# Editing a minibinder against a bacterial DUF4376 domain-containing protein

The starting design is a 72-residue minibinder that lays two helices against a largely helical face of its target, a bacterial DUF4376 domain-containing protein. All structures and binding outcomes here are predicted rather than measured.

Target sequence: MSIDWTKVVTPADKFEQARERKYQEISQAYKEHVAGSVMTSLGFPMQFDMKDSLMVEGAIKIAQASGATTIYLTDAEDVTHYDIPLADAQTVLLEMSTAFAQAHAKKQLLRDDISEAQTKSDLDSISW

Starting design: QSLAEILEKQFESLVEDREEAIEKMRKKAGNSKKGKRKVKYDKKEFEEELEDLKELIREVKRKEKEKKEKNQ

The binder's first helix rests Leu3, Ile6 and Leu7 on a nonpolar patch around target Leu54, Met55 and Ile62. Its second helix reaches that patch with Leu53, Leu56 and Val60, sets Tyr41 against target Tyr23, and forms salt bridges with target Lys31, Lys107, Arg111 and Asp112.

Each design is made from, and compared with, the best design so far. Edits always name binder residues and carry forward only where stated.

## 1. R18M + K34E + K40G + E48D

Binder Arg18 and Lys40 graze target His104 and Glu20, respectively; Lys34 meets target Glu116, and Glu48 pairs with target Lys31. What does editing these charged residues do?

Prediction: Predicted binding is greatly reduced, and no reliable pose emerges. Binder Glu34 may repel target Glu116, and glycine may loosen the helix.

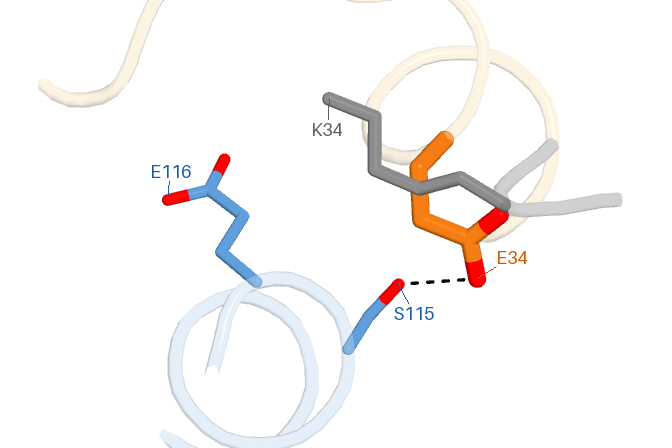
K34E beside target Ser115 and Glu116, with the old side chain gray, the new one orange and target residues blue. Only one of the repeated predictions is pictured each time, with dashes for its possible hydrogen bonds; the description keeps to bonds found in a majority of the models.

## 2. S2G + K34R + Y41F + E49R

Binder Tyr41 contacts target Tyr23 and Arg111, and Lys34 meets target Glu116; binder Ser2 and Glu49 make only glancing contact. How does this combination fare?

Prediction: Predicted binding is sharply reduced. The binder cannot be placed with confidence, so no contacts explain the loss.

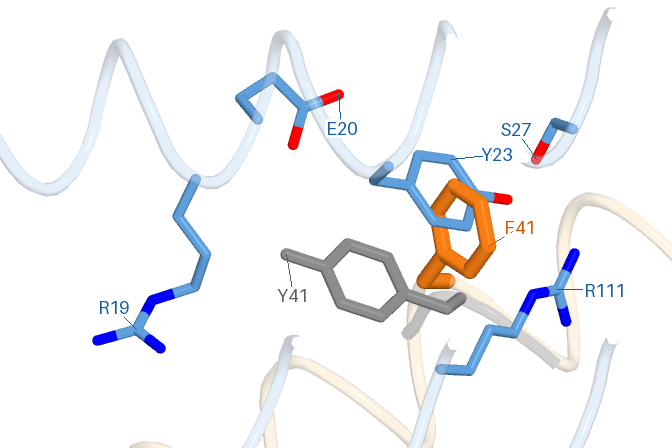
Y41F, overlaid on the earlier pose, near target Glu20, Tyr23 and Arg111.

## 3. L14F

Binder Leu14, in the first helix, brushes target Met50. Does an aromatic ring make a difference?

Prediction: Predicted binding is essentially unchanged. Phe14 rests against target Met50, but contacts elsewhere come and go, perhaps cancelling any benefit.

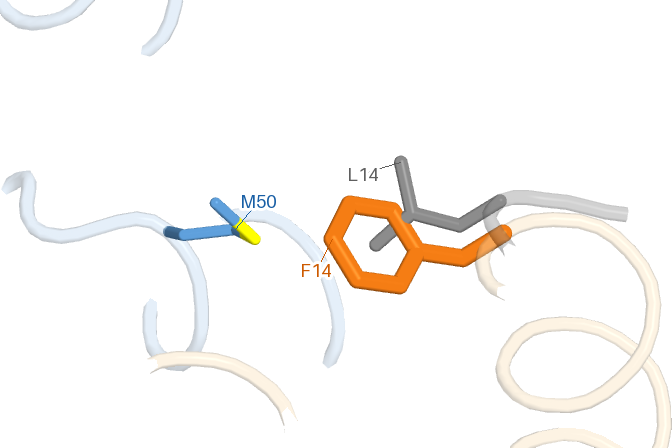
L14F beside target Met50.

## 4. Q1H + I6Q + L7M + L53T

Binder Ile6, Leu7 and Leu53 cover the target's nonpolar patch, while Gln1 skims target Ile62. What follows from a more polar face?

Prediction: The result is greatly reduced predicted binding. The pose changes, with Met7 on target Ala101 and His104, and Thr53 hydrogen-bonded to target Gln102. Losing nonpolar side chains probably weakens the original fit.

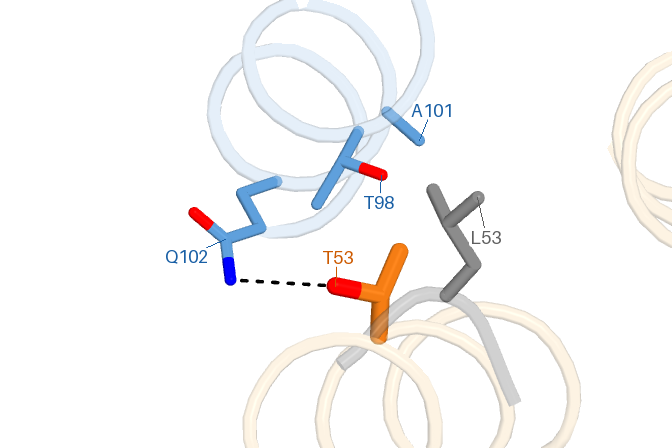
L53T near target Thr98, Ala101 and Gln102, with the old binder overlaid on this design's pose.

## 5. L7T

Binder Leu7 lies against target Leu54 and Met55. Can threonine take its place?

Prediction: This edit alone greatly reduces predicted binding and leaves no dependable pose. Threonine is shorter, polar and less suited to helices, so it probably covers these nonpolar side chains poorly.

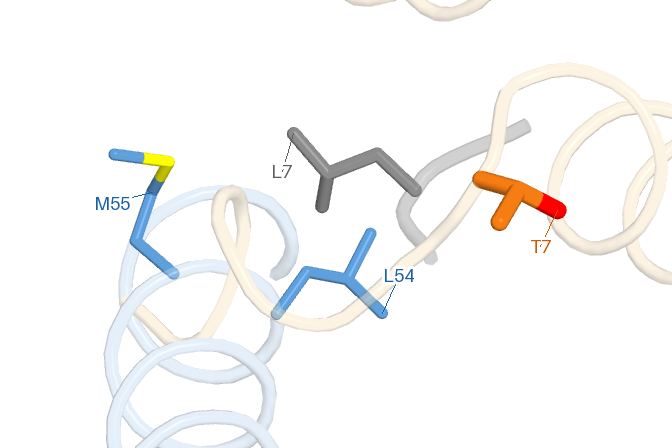
L7T, overlaid on the earlier pose, beside target Leu54 and Met55.

## 6. L3M

Binder Leu3 touches target Met55, Gly58 and Ile62. Can methionine take its place?

Prediction: Predicted binding is improved. Met3 keeps those contacts and adds target Ala59, while binder Ile6 gains target Gly58. The longer, flexible chain likely settles into the space these small residues leave. L3M carries forward.

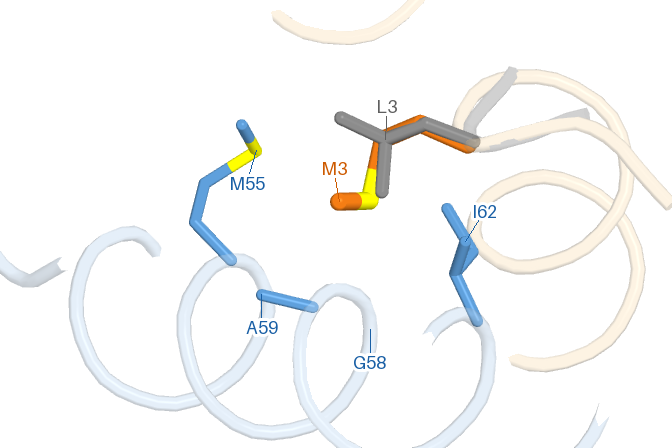
L3M among target Met55, Gly58, Ala59 and Ile62.

## 7. Q10R + R37I + K38R + Y41F

Binder Gln10 hydrogen-bonds to target Glu57, Arg37 sits near target Arg19, Lys38 pairs with target Asp112, and Tyr41 contacts target Tyr23 and Arg111. What happens when all four change?

Prediction: Together they improve predicted binding. Arg10 forms a salt bridge with target Glu57, and Arg38 keeps the one with target Asp112. Binder Ile37, Arg38 and Phe41 gather around target Tyr23, with Phe41 also reaching target Glu20 and Gln24. Better charge pairing, less repulsion from target Arg19 and added packing may all contribute. All four edits carry forward.

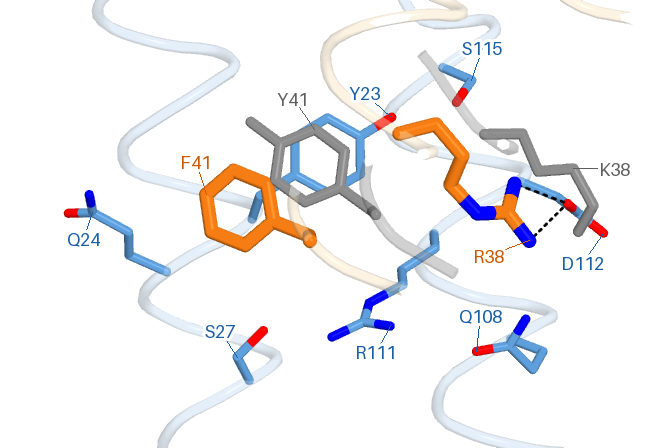
Y41F + K38R near target Tyr23, Gln24, Arg111 and Asp112.

## 8. L14Y

Binder Leu14 now rests on target Met50. What does tyrosine do here?

Prediction: Predicted binding is reduced. Tyr14 still touches target Met50, but binder Leu53 loses target Leu54. Since phenylalanine is neutral in design 3, the hydroxyl may be the difficulty, though the two designs also differ elsewhere.

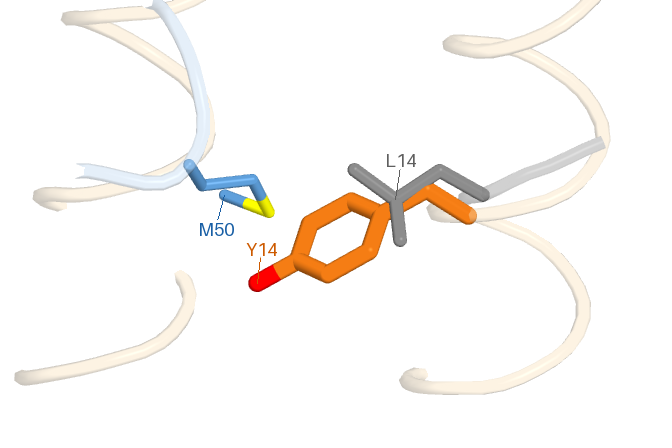
L14Y beside target Met50.

## 9. Q1M + L14M + F41L + L53A

Binder Phe41 spans target Glu20, Tyr23 and Gln24. Binder Leu14 and Leu53 touch target Met50 and Leu54, respectively, and Gln1 grazes target Ile62. How do these nonpolar replacements fare?

Prediction: They leave predicted binding much reduced. Leu41 keeps target Tyr23 but trades the ring's other partners for target Arg111, and Ala53 scarcely reaches target Leu54. The smaller side chains probably leave both sites underfilled.

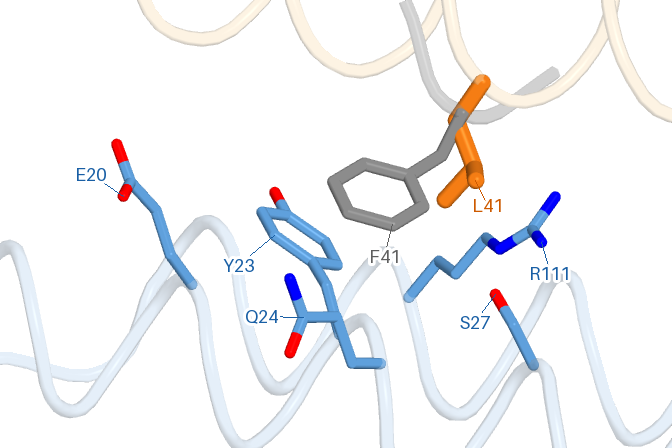
F41L near target Glu20, Tyr23, Gln24 and Arg111.

## 10. L14Y + F41Q + E45D + L56I

Binder Leu14 meets target Met50, Phe41 lies on target Tyr23, Glu45 pairs with target Lys107 and Arg111, and Leu56 touches target Lys51 and Met55. What does this set do?

Prediction: Predicted binding is greatly reduced. Gln41 hydrogen-bonds to target Glu20 and Gln24, and Asp45 keeps the salt bridges, but Ile56 loses target Met55. Polar contacts may not repay lost packing, and L14Y is unfavorable by itself.

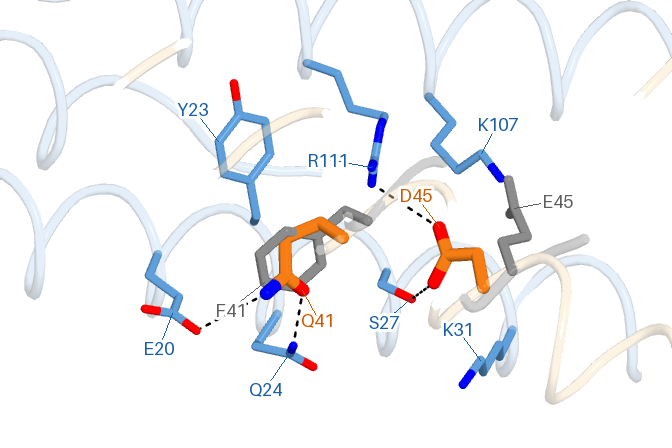
F41Q + E45D near target Glu20, Gln24, Ser27, Lys107 and Arg111.

## 11. M3A + L7V + K33R + L56Q

Binder Met3, Leu7 and Leu56 all touch target Met55, while Lys33 meets target Glu16. How does the interface respond to replacing them?

Prediction: A large reduction in predicted binding follows, with no trustworthy pose. Shorter or more polar side chains likely leave target Met55 poorly covered.

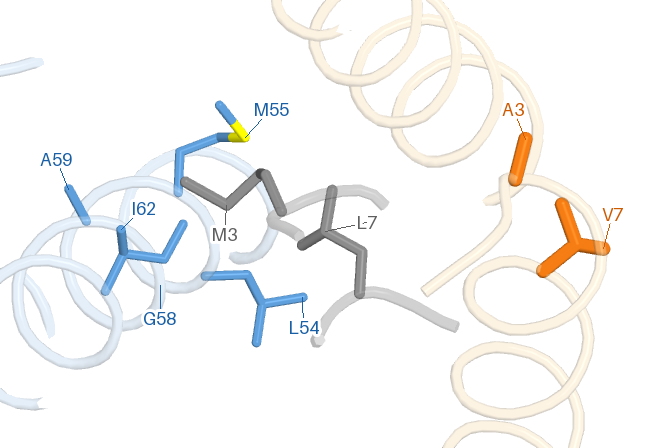
M3A + L7V, overlaid on the earlier pose, near target Leu54, Met55 and Ile62.

## 12. I6A + L7K + R18N + L53F

Binder Leu7 and Leu53 share target Leu54, Ile6 touches target Gly58, Lys61 and Ile62, and Arg18 skims target Met50. What comes of reshaping this face?

Prediction: Predicted binding is steeply reduced, and the binder's placement is uncertain. Binder Lys7 would put a charge on the nonpolar patch, a plausible cause that this design does not isolate.

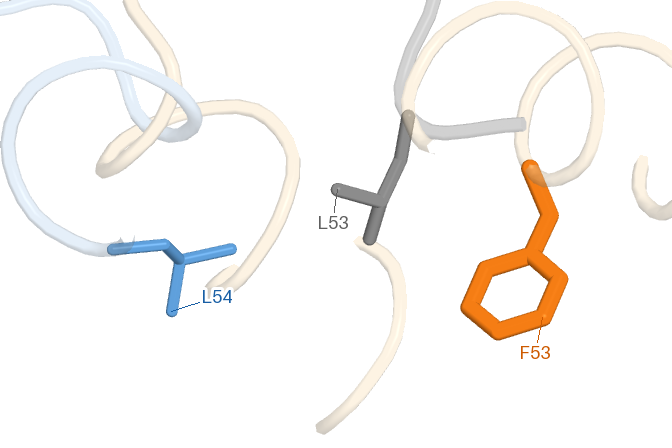
L53F, overlaid on the earlier pose, beside target Leu54.

## 13. L7F + R10P + F41Y + E49R

Binder Leu7 and Arg10 touch target Leu54, Phe41 lies on target Tyr23, and Glu49 brushes target Tyr30 and Met50. How do these edits fare together?

Prediction: They greatly reduce predicted binding, leaving no clear pose. Proline cannot keep the salt bridge to target Glu57 and may distort the first helix, while binder Phe7 may crowd the patch.

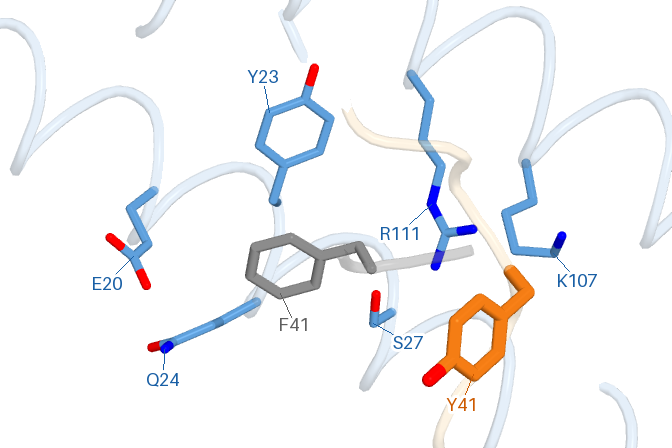
F41Y, overlaid on the earlier pose, near target Glu20, Tyr23 and Gln24.

## 14. I6M + L14F + F41M + L53E

Binder Ile6, Leu14 and Leu53 touch target Ile62, Met50 and Leu54, respectively, and Phe41 spans target Glu20, Tyr23 and Gln24. What follows from exchanging them?

Prediction: Predicted binding is much reduced. Met6 retains only target Ile62, binder Phe14 has no stable contact, and Met41 loses target Gln24. Glu53 only grazes target Met50 and Leu54, where its charge is probably a poor match.

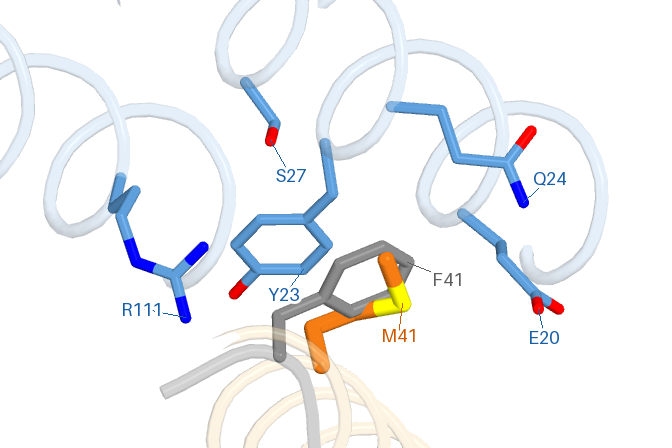
F41M near target Glu20, Tyr23 and Gln24.

## 15. M3F + R10S + R38K + F41Y

Binder Met3 lies over target Gly58 and Ala59, Arg10 pairs with target Glu57, and Arg38 and Phe41 share target Tyr23. What happens when these edited positions change again?

Prediction: Predicted binding is strongly reduced, without a reliable pose. Binder Phe3 may be too bulky and serine too short to reach target Glu57, but the effects cannot be separated.

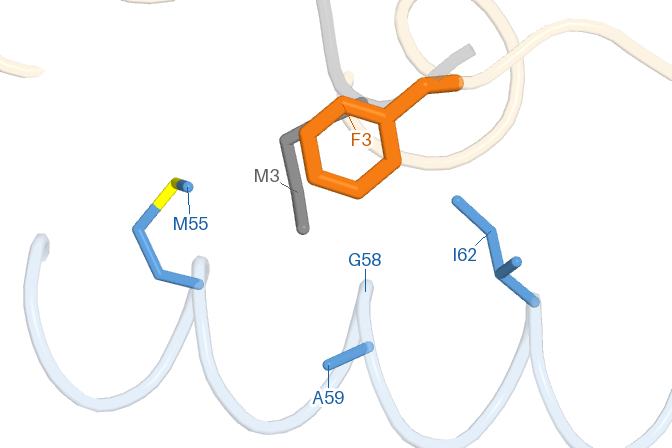
M3F, overlaid on the earlier pose, among target Met55, Gly58, Ala59 and Ile62.

## 16. R10M + K34P + R38W + E48Q

Binder Arg10, Arg38 and Glu48 pair with target Glu57, Asp112 and Lys31, respectively, while Lys34 skims target Arg19. What do uncharged replacements do?

Prediction: They reduce predicted binding greatly, and no convincing pose appears. Lost salt bridges and a proline in the second helix are both plausible causes.

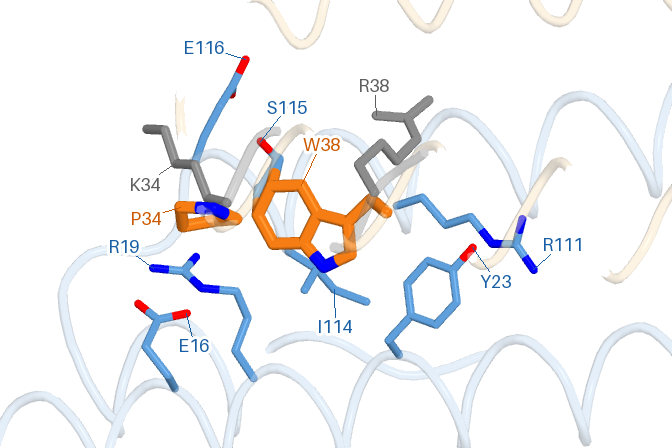
R38W + K34P, overlaid on the earlier pose, near target Arg19, Tyr23, Arg111 and Ser115.

## 17. D42M + K44I + E49M + K68R

Binder Asp42 pairs with target Arg111, and Glu49 brushes target Tyr30 and Met50; binder Lys44 and Lys68 have no lasting target contact. What do these replacements do?

Prediction: Predicted binding is improved. Met49 settles against target Met50, while Met42 gives up the salt bridge and only grazes target Arg111. Binder Ile44 and Arg68 still lack a steady partner. A nonpolar neighbor for target Met50 may explain the gain, though no edit is tested alone. All four are kept.

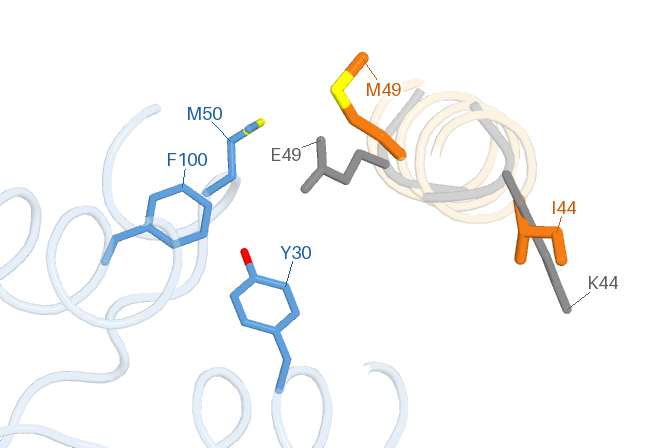
E49M + K44I with target Tyr30, Met50 and Phe100.

## What this target wants from a binder

Design 17 is the best overall, with predicted binding greatly improved over the start. It carries L3M + Q10R + R37I + K38R + Y41F + D42M + K44I + E49M + K68R.

Final design: QSMAEILEKRFESLVEDREEAIEKMRKKAGNSKKGKIRVKFMKIEFEEMLEDLKELIREVKRKEKEKREKNQ

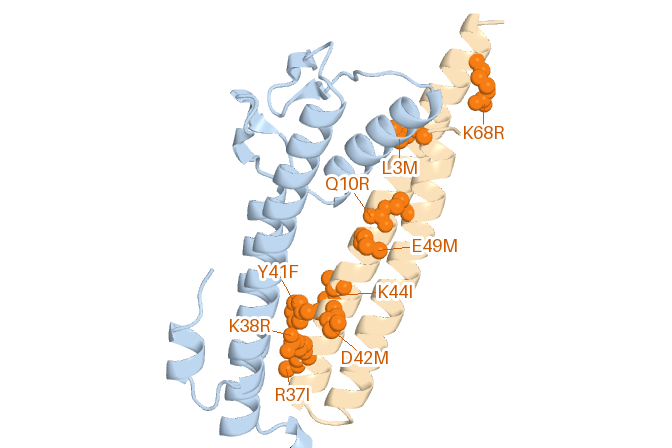
The whole final complex, with the target pale blue, the binder pale orange and side chains that differ from the start as orange spheres.

The predictions favor nonpolar cover for the target patch from Met50 to Ile62. Single edits support binder Met3 and Leu7 most directly. Binder Ile6, Leu14, Met49, Leu56 and Val60 complete the cover, with Leu53 retained nearby.

Around target Tyr23, they favor binder Ile37, Arg38 and an aromatic Phe41. They also favor complementary charges: binder Arg10 with target Glu57, Arg38 with target Asp112, Glu45 with target Lys107 and Arg111, and Glu48 with target Lys31. These preferences rest on combined edits and are less certain.

The predictions disfavor threonine at binder position 7 and tyrosine at 14. Combined edits also suggest avoiding small or polar replacements on the nonpolar patch, loss of the ring at position 41, and proline within either helix.